Editing an antibody Fv against a Mucilaginibacter response regulator

The target is a response regulator from Mucilaginibacter, possibly a single domain of it: MQESIFESDRFAMKKLIFIDDSPLDHFILKRILNKYNLAYEINCTANAEEVIGFLEKNRLNRALLPDVILLDIYMPEFNGWQFLEKVQRIYPNLSKPFKLYILSSSINPKDIDHAKQYNCVKSFVFKPITKEVLERLVDEEISEVK

The starting Fv, numbered sequentially along each chain, is: VH: QVQLTESGPGLVAPSQSLSITCTVSGFSLTSYGVHWVRQPPGKGLEWLVVILADGYALYNSALKSRLSISKDNSKSQVFLKMNSLQTDDTAMYYCARFGPMDYWGQGTTLTVSS VL: DIELTQSPATLSVTPGDSVSLSCRASQSVSSYLHWYQQKSHESPRLLIKYASTLESGIPSRFSGSGSGTDFTLSINSVETEDFGMYFCQQSYSLHATFGGGTKLEIK

Backbone model:
């Protein structure tokens, strides 16, 4: 981790955590990021509780904290809304805020309205993950810096 | 407006090669991959191969030695080649958009017969 | 390879009946299971994606449920246009696989 930070001194490498239980989705995301030279360092995991622990432990370490979280809240036997409650409580204490995008298979107006309660949640991203979806995330990060 | 259309030779002799083309519109091959799936008469669906948006391809292992896939992104075309055709390769051949297969072509019939 | 076993092979019903079709996977596919309808002389049509998400334009009488290894497609009050073949397909693996199909036919 520490050595890779110094490799990005020409422009900032953004950190992305992808929380999803699909090995295929992990594979696709990594290929898109690599093929199109999108400036993200990615960590993929199916373990949302480990991410909570990581955020709490590193809350004061801007270099280790993510810039973006992609979250599949619809994973089987996963209480994604309870996870977002936990993130909501941690979020004000982080030395670097992140944007959380909810990965979904379709538009659900009730879930979109529900997600508005969480200030870490930026918007919904729809499956399948494509180059255009990820380019939009990159463009939004660049836009906000300027 | 998403559309896939297969075209192929129709009738081919045993031991020859198949070349079929999937022409797509309404989406870019740099954004979505494409599957090939076949269906023998009166039977179920058999997945053959996928080519991803970035060009990565994965073949059905039982057929891998006989299949090759390629594409031309600028022409919106995906090409499937199958060598050493046998009569049990007679089927309807479909292309379908990667992801859940939300769009399918109408299919092209291949008959392998002497 | 992840094998998908569909049952029953054939289901004979009267329009207005409600039915359930089963798809069982040889290993967990999480929610990455999709359902297709194929009418005679037609291409397959996506009905349900990701186990339970209804595809746009598909009637609400279709629904999907399940996760892991056991999945169900339900049709509430079958209509005459619903007769045909139904296939499940998994996308947990890049190596896609289909079930053998269930034929829904008029009694």
């Amino acid at each position: 981790m520490q050595e890779s930070i110094f490799e990005s001194d020409r422009f900032a490498m953004k950190k992305l955590i992808f929380i999803d239980d699909s090995p295929l989705d992990h594979f696709i995301l990594k290929r898109i990021l690599n093929k199109y030279n999108l400036a993200y360092e990615i960590n993929c995991t199916a373990n949302a509780e480990e991410v909570i622990g990581f955020l709490e432990k590193n809350r004061l370490n801007r270099a280790l904290l993510p810039d973006v979280i992609l979250l599949d809240i619809y994973m089987p036997e996963f209480n994604g809304w309870q996870f977002l409650e936990k993130v909501q409580r941690i979020y004000p204490n982080l030395s670097k805020p992140f944007k959380l995008y909810i990965l979904s298979s379709s538009i659900n107006p009730k879930d979109i309205d529900h997600a508005k309660q969480y200030n870490c949640v930026k918007s919904f991203v729809f499956k399948p993950i494509t180059k255009e979806v990820l380019e939009r995330l990159v463009d939004e990060e660049i836009s906000e810096v300027k | 407006q998403v559309q896939l259309t297969e075209s192929g030779p129709g009738l081919v002799a045993p031991s020859q090669s198949l070349s079929i083309t999937c022409t797509v519109s309404g989406f870019s091959l740099t954004s979505y991959g494409v599957h090939w799936v076949r269906q023998p008469p009166g039977k179920g669906l058999e997945w053959l191969v996928v080519i991803l948006a970035d060009g990565y391809a994965l073949y059905n292992s039982a057929l891998k030695s006989r299949l090759s896939i390629s594409k031309d992104n600028s022409k919106s075309q995906v090409f499937l080649k199958m060598n050493s055709l046998q009569t049990d390769d007679t089927a309807m051949y479909y292309c379908a958009r990667f992801g859940p297969m939300d769009y399918w072509g109408q299919g092209t019939t291949l008959t392998v017969s002497s | 390879d992840i094998e998908l076993t569909q049952s029953p092979a054939t289901l004979s019903v009267t329009p207005g009946d409600s039915v359930s079709l089963s798809c069982r996977a040889s290993q967990s596919v999480s929610s990455y299971l999709h359902w297709y309808q194929q009418k005679s002389h037609e291409s397959p049509r996506l009905l349900i994606k990701y186990a339970s998400t209804l595809e746009s334009g598909i009637p609400s009488r279709f629904s999907g449920s399940g996760s892991g290894t056991d999945f169900t497609l339900s049709i509430n009050s079958v209509e005459t246009e619903d007769f045909g073949m139904y296939f499940c397909q998994q996308s947990y693996s890049l190596h896609a696989t289909f079930g053998g199909g269930t034929k829904l036919e008029i009694k």

All structures and effects on binding here are computed, not measured.

What happens when heavy-chain D54M is paired with light-chain Y92D? The mutant scores far below the starting design, which remains the incumbent. Heavy-chain D54, in CDR-H2, forms a salt bridge with target R31 and rests against K35, while light-chain Y92, in CDR-L3, lies on target P23. Losing the charge and the ring could both matter, but the mutant cannot be placed reliably on the target, so its contacts are unknown.

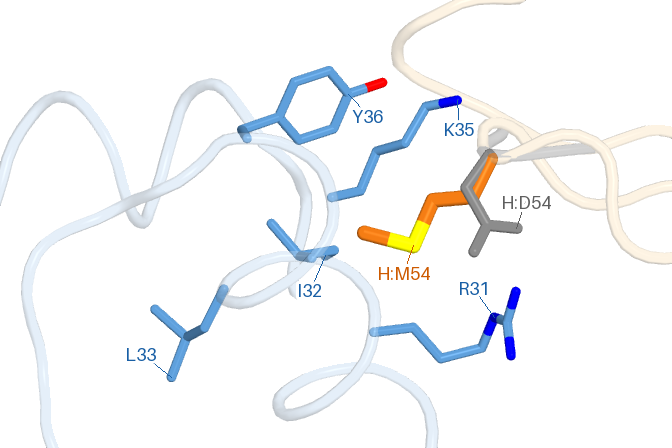
Heavy-chain D54M is overlaid on the earlier pose near target R31, I32 and K35, with the old side chain gray, the new one orange and target residues blue. Each close-up shows one of several predicted models, with close polar atoms joined by dashes; only those that persist from model to model count as bonds in the text.

How does light-chain Y32Q fare in CDR-L1? Predicted binding is essentially unchanged, and the tyrosine stays. It hydrogen bonds to target D21, D72 and K127 and lies against D21 and S22, whereas glutamine keeps only the S22 contact. Heavy-chain Y32 picks up target P128, but the contacts do not really explain why the lost bonds cost so little.

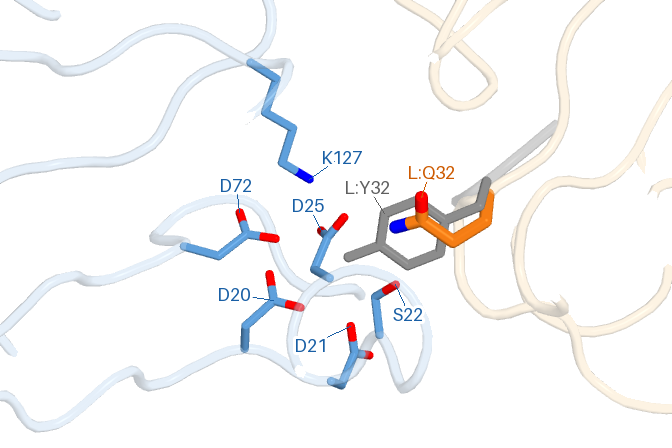
Light-chain Y32Q is shown with target D21, S22, D72 and K127.

What about light-chain S31Y, next door? This mutant scores above the incumbent and replaces it. Serine only leans on target P76. Tyrosine keeps that contact, reaches target Y74 and D72, and hydrogen bonds to D72 and K127, so a long aromatic side chain with a polar tip appears to suit this mixed surface. Elsewhere, heavy-chain L52 gains target F27, light-chain S30 gains target P76, and light-chain Y92 adds a backbone hydrogen bond to target S22, while light-chain T53 loses its packing against target S105.

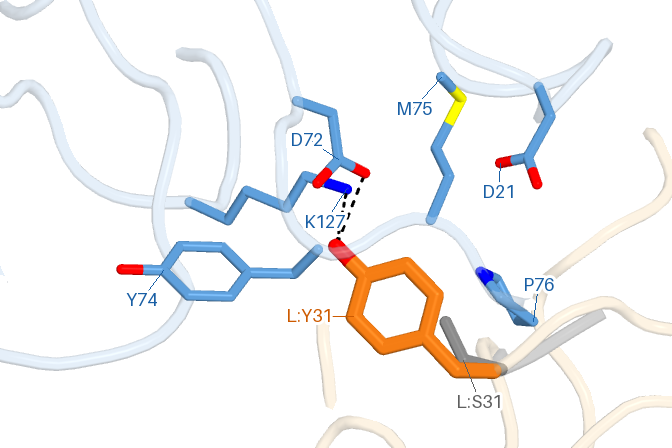
Light-chain S31Y is shown with target D72, Y74, P76 and K127.

What comes of turning an acid into its amide with heavy-chain D54N? Predicted binding is reduced, and the edit is dropped. Asparagine still meets target K35 but gives up both the salt bridge and the packing with R31. Because the two side chains are so alike in shape, the missing charge is the likely cause. Heavy-chain L52 also parts from target I28, and light-chain Y32 no longer packs against target D21.

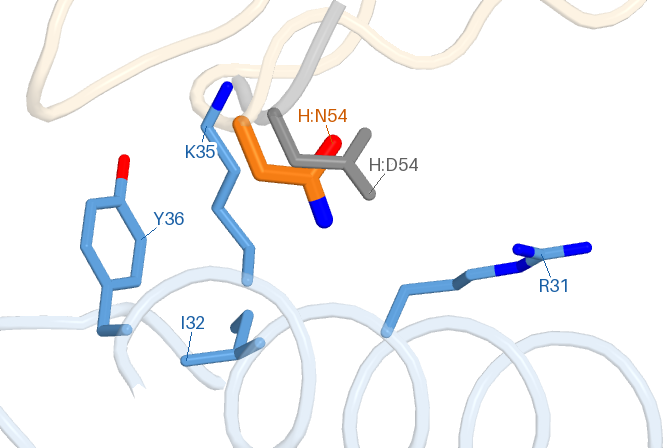
Heavy-chain D54N appears beside target R31, I32, K35 and Y36.

Does removing a side chain in CDR-L3, with light-chain S93G, make a difference? Predicted binding is improved, and this mutant becomes the incumbent. Serine and glycine both merely graze target L24, so the gain seems indirect. Light-chain Y92 now hydrogen bonds to the backbone of target D21, and light-chain Y32 settles against target D25. Glycine's backbone freedom may let the surrounding residues fit more closely.

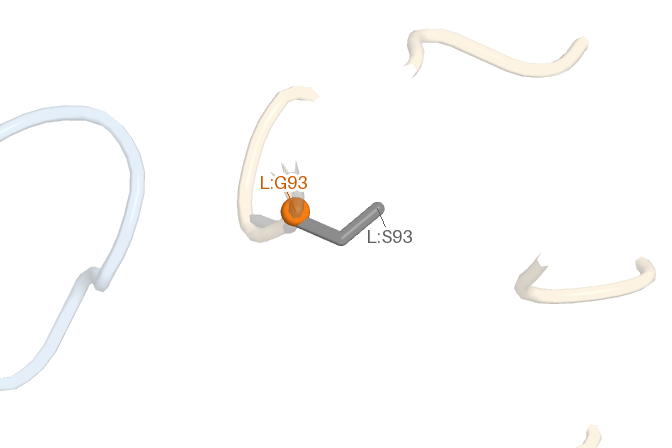
Light-chain S93G is shown with no target residue close enough to draw.

How does the design respond to a new acid in CDR-H2, heavy-chain A53E? It scores about level with the incumbent, so the edit is not kept. Alanine only brushes target Y36, while glutamate reaches I32 without forming a salt bridge. Neighboring heavy-chain D54 gains a backbone hydrogen bond to target K35 but loses its packing on R31, and these changes may cancel.

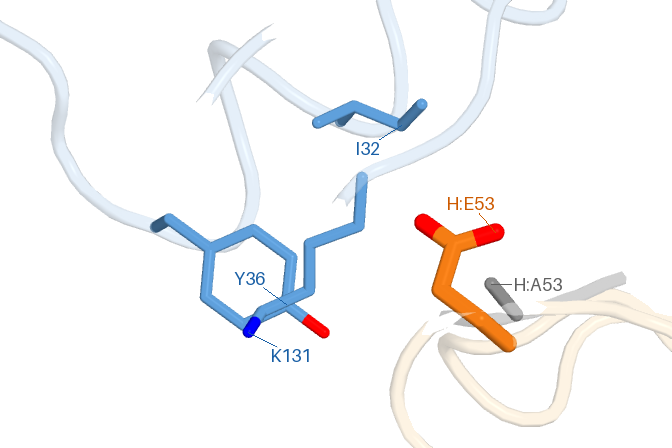
Heavy-chain A53E is drawn with target I32, Y36 and K131.

What does a bulky framework residue do in light-chain K49W? The mutant scores below the incumbent and is set aside. Tryptophan presses against target S105, which lysine hardly reaches, but light-chain Y32 loses its packing against target D25. The large ring may shift the light chain enough to disturb a more useful contact in CDR-L1.

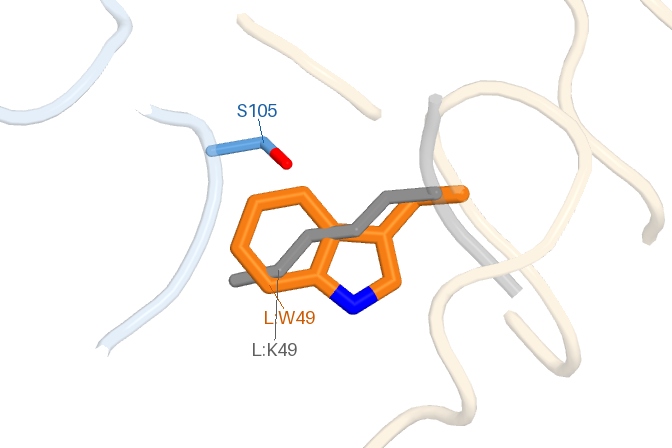
Light-chain K49W is shown next to target S105.

Does the extra methyl group of heavy-chain S31T matter in CDR-H1? Predicted binding stays about the same, and serine is retained. Both residues hydrogen bond to target E132, and threonine also packs against T130 and E132. A little more contact with these polar residues apparently adds little.

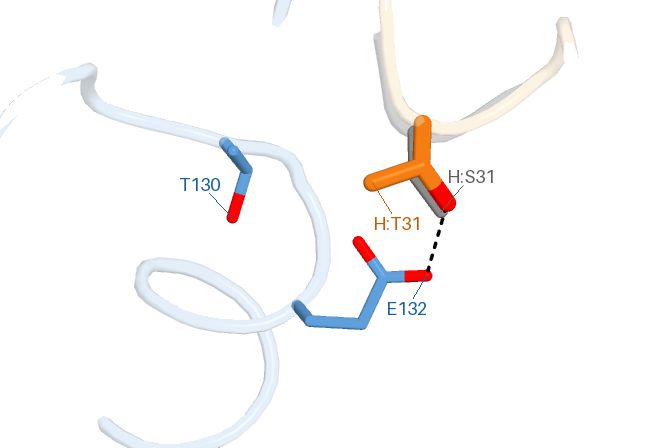
Heavy-chain S31T appears with target T130 and E132.

How does an aromatic ring compare with the acid in heavy-chain D54Y? It scores below the incumbent, which keeps its aspartate. Tyrosine spreads over target R31, I32 and K35 and makes a backbone hydrogen bond to K35, but this broader contact does not seem to repay the lost salt bridge to R31. Packing is also lost between heavy-chain L52 and target F27, and between light-chain Y32 and target D25.

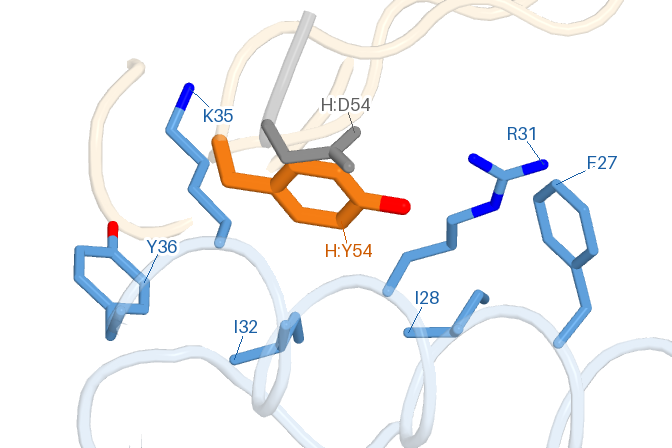
Heavy-chain D54Y is shown among target F27, R31, I32 and K35.

And the opposite exchange in CDR-L1, light-chain Y32D? Predicted binding is greatly reduced, and the edit is rejected. In the incumbent, this tyrosine hydrogen bonds to target D20, D21, D25, D72 and K127 and rests on D21, S22 and D25. The mutant has no trustworthy bound structure to inspect. Since neutral glutamine is tolerated here in the starting design, repulsion from the target's clustered aspartates is a likelier explanation than loss of the ring alone.

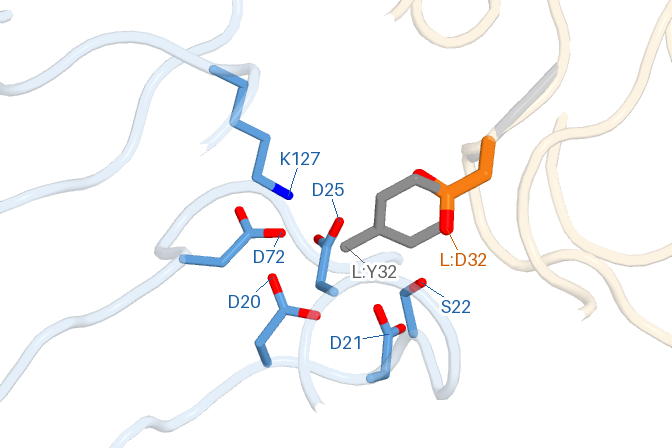
Light-chain Y32D is overlaid on the earlier pose near target D20, D21, D25, D72 and K127.

What does an aliphatic side chain bring in heavy-chain D54L? The result is reduced predicted binding, so the incumbent stands. Leucine touches target R31, I32, K35 and Y36 but cannot pair with the arginine's charge. Heavy-chain L52 also loses target I28, and heavy-chain Y56 loses target F27. An amide, a ring and a branched hydrocarbon all fall short here, which points to the salt bridge as the valuable feature.

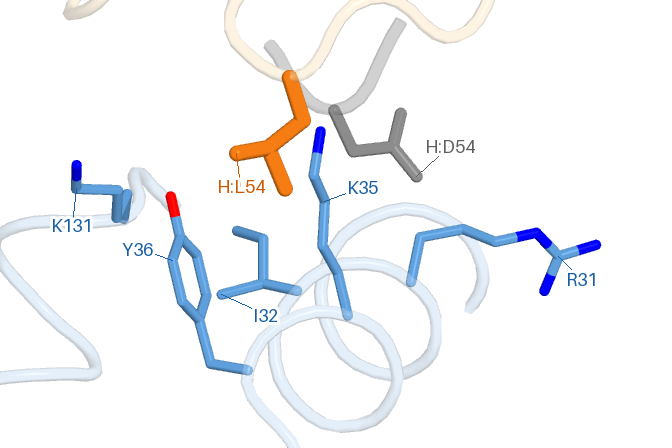
Heavy-chain D54L is drawn with target R31, I32, K35 and Y36.

What follows from editing CDR-H1 and CDR-H2 together with heavy-chain S31N/A53F? The mutant scores above the incumbent, and both edits are carried forward. Where serine hydrogen bonds to target E132, asparagine bonds to the backbone of K131 and E132 and lies against E132. Where alanine scarcely meets target Y36, phenylalanine covers R31, I32 and K35, a helical patch whose isoleucine and long basic side chains offer hydrocarbon surface to a ring. Heavy-chain D54 keeps its salt bridge alongside. Either edit, or both, could account for the gain.

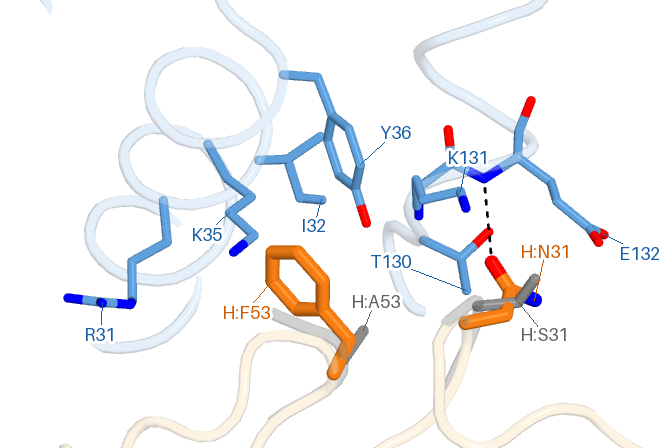
Heavy-chain S31N/A53F is shown with target R31, I32, K35, K131 and E132.

How does heavy-chain D54I fare together with light-chain S30R? The pair scores far below the incumbent, and neither is kept. In CDR-L1, serine hydrogen bonds to target D21 and touches P76, while arginine forms salt bridges with D20 and D21 and lies along D21, M75 and P76. Isoleucine contacts target R31, I32, K35 and Y36, with a backbone hydrogen bond to K35, but forfeits the R31 salt bridge. Heavy-chain F53 leaves target R31 and K35 for T130, heavy-chain T30 reaches target E144, and light-chain T53 loses its hydrogen bond to target S105. Losing the aspartate probably contributes, as before, but the arginine's own effect cannot be separated out.

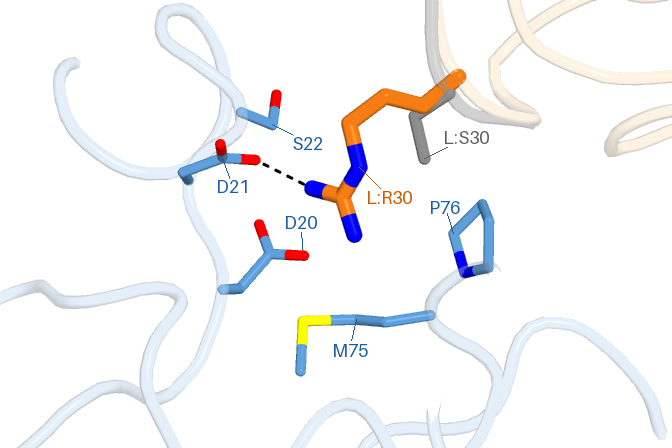
Light-chain S30R appears with target D20, D21, M75 and P76.

What if heavy-chain N31D is combined with the reversion light-chain Y31S? Predicted binding is reduced, and the incumbent holds. Aspartate gains a salt bridge to target K131 in place of asparagine's bonds to the K131 and E132 backbone. Serine loses the tyrosine's bonds to target D72 and K127 and only skims Y74 and P76, although light-chain T53 packs against target S105 again. The earlier gain from light-chain S31Y alone suggests that the reversion is costly, which leaves the aspartate's effect uncertain.

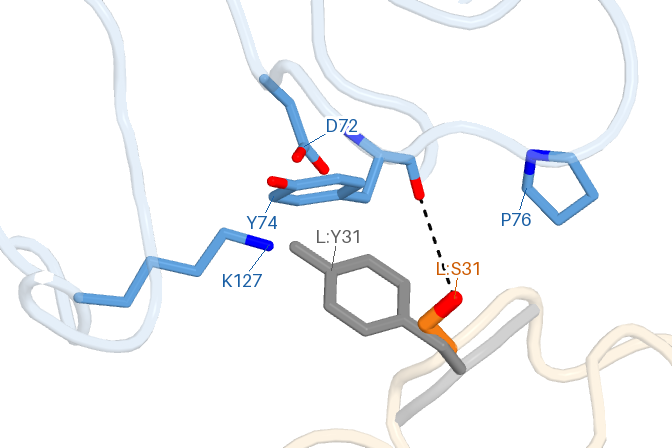
Light-chain Y31S is shown with target D72, Y74, P76 and K127.

The best design overall carries heavy-chain S31N/A53F and light-chain S31Y/S93G. It scores far above the start, and its interface is predicted with confidence. Its sequence is: VH: QVQLTESGPGLVAPSQSLSITCTVSGFSLTNYGVHWVRQPPGKGLEWLVVILFDGYALYNSALKSRLSISKDNSKSQVFLKMNSLQTDDTAMYYCARFGPMDYWGQGTTLTVSS VL: DIELTQSPATLSVTPGDSVSLSCRASQSVSYYLHWYQQKSHESPRLLIKYASTLESGIPSRFSGSGSGTDFTLSINSVETEDFGMYFCQQSYGLHATFGGGTKLEIK

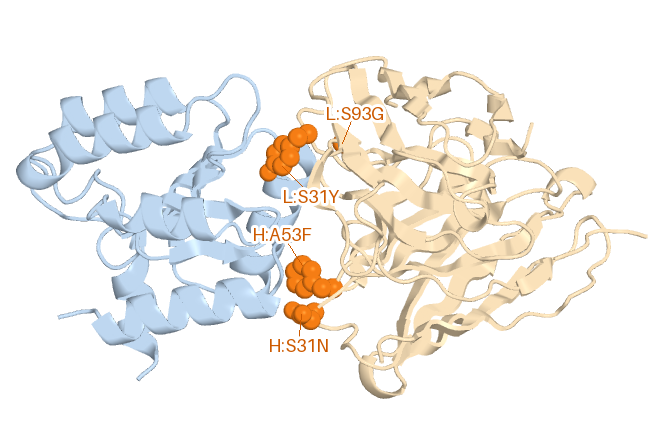
The whole final complex is shown with the target pale blue, the binder pale orange and the side chains that differ from the start as orange spheres.

Along the target helix that bears R31, the predictions favor an acid flanked by hydrophobic side chains. Heavy-chain D54 supplies the salt bridge, and heavy-chain F53 covers target R31, I32 and K35. Heavy-chain L52, Y56, L58 and F98, with light-chain L94, cover the nonpolar patch of target P23, L24, F27 and I28, though no mutant tests them. Heavy-chain N31 offers an amide to the backbone of target K131 and E132, with a predicted benefit seen only together with heavy-chain F53.

Around the target's aspartate cluster and K127, the predictions favor neutral side chains that can hydrogen bond: tyrosine at light-chain 31, and tyrosine at light-chain 32, where glutamine is also tolerated. They also favor glycine at light-chain 93, beside the light-chain Y92 that follows target D21 through L24. They argue against an acid at light-chain 32, tryptophan at light-chain 49, and trading the charge of heavy-chain D54 for a neutral side chain, even one that touches more of the target.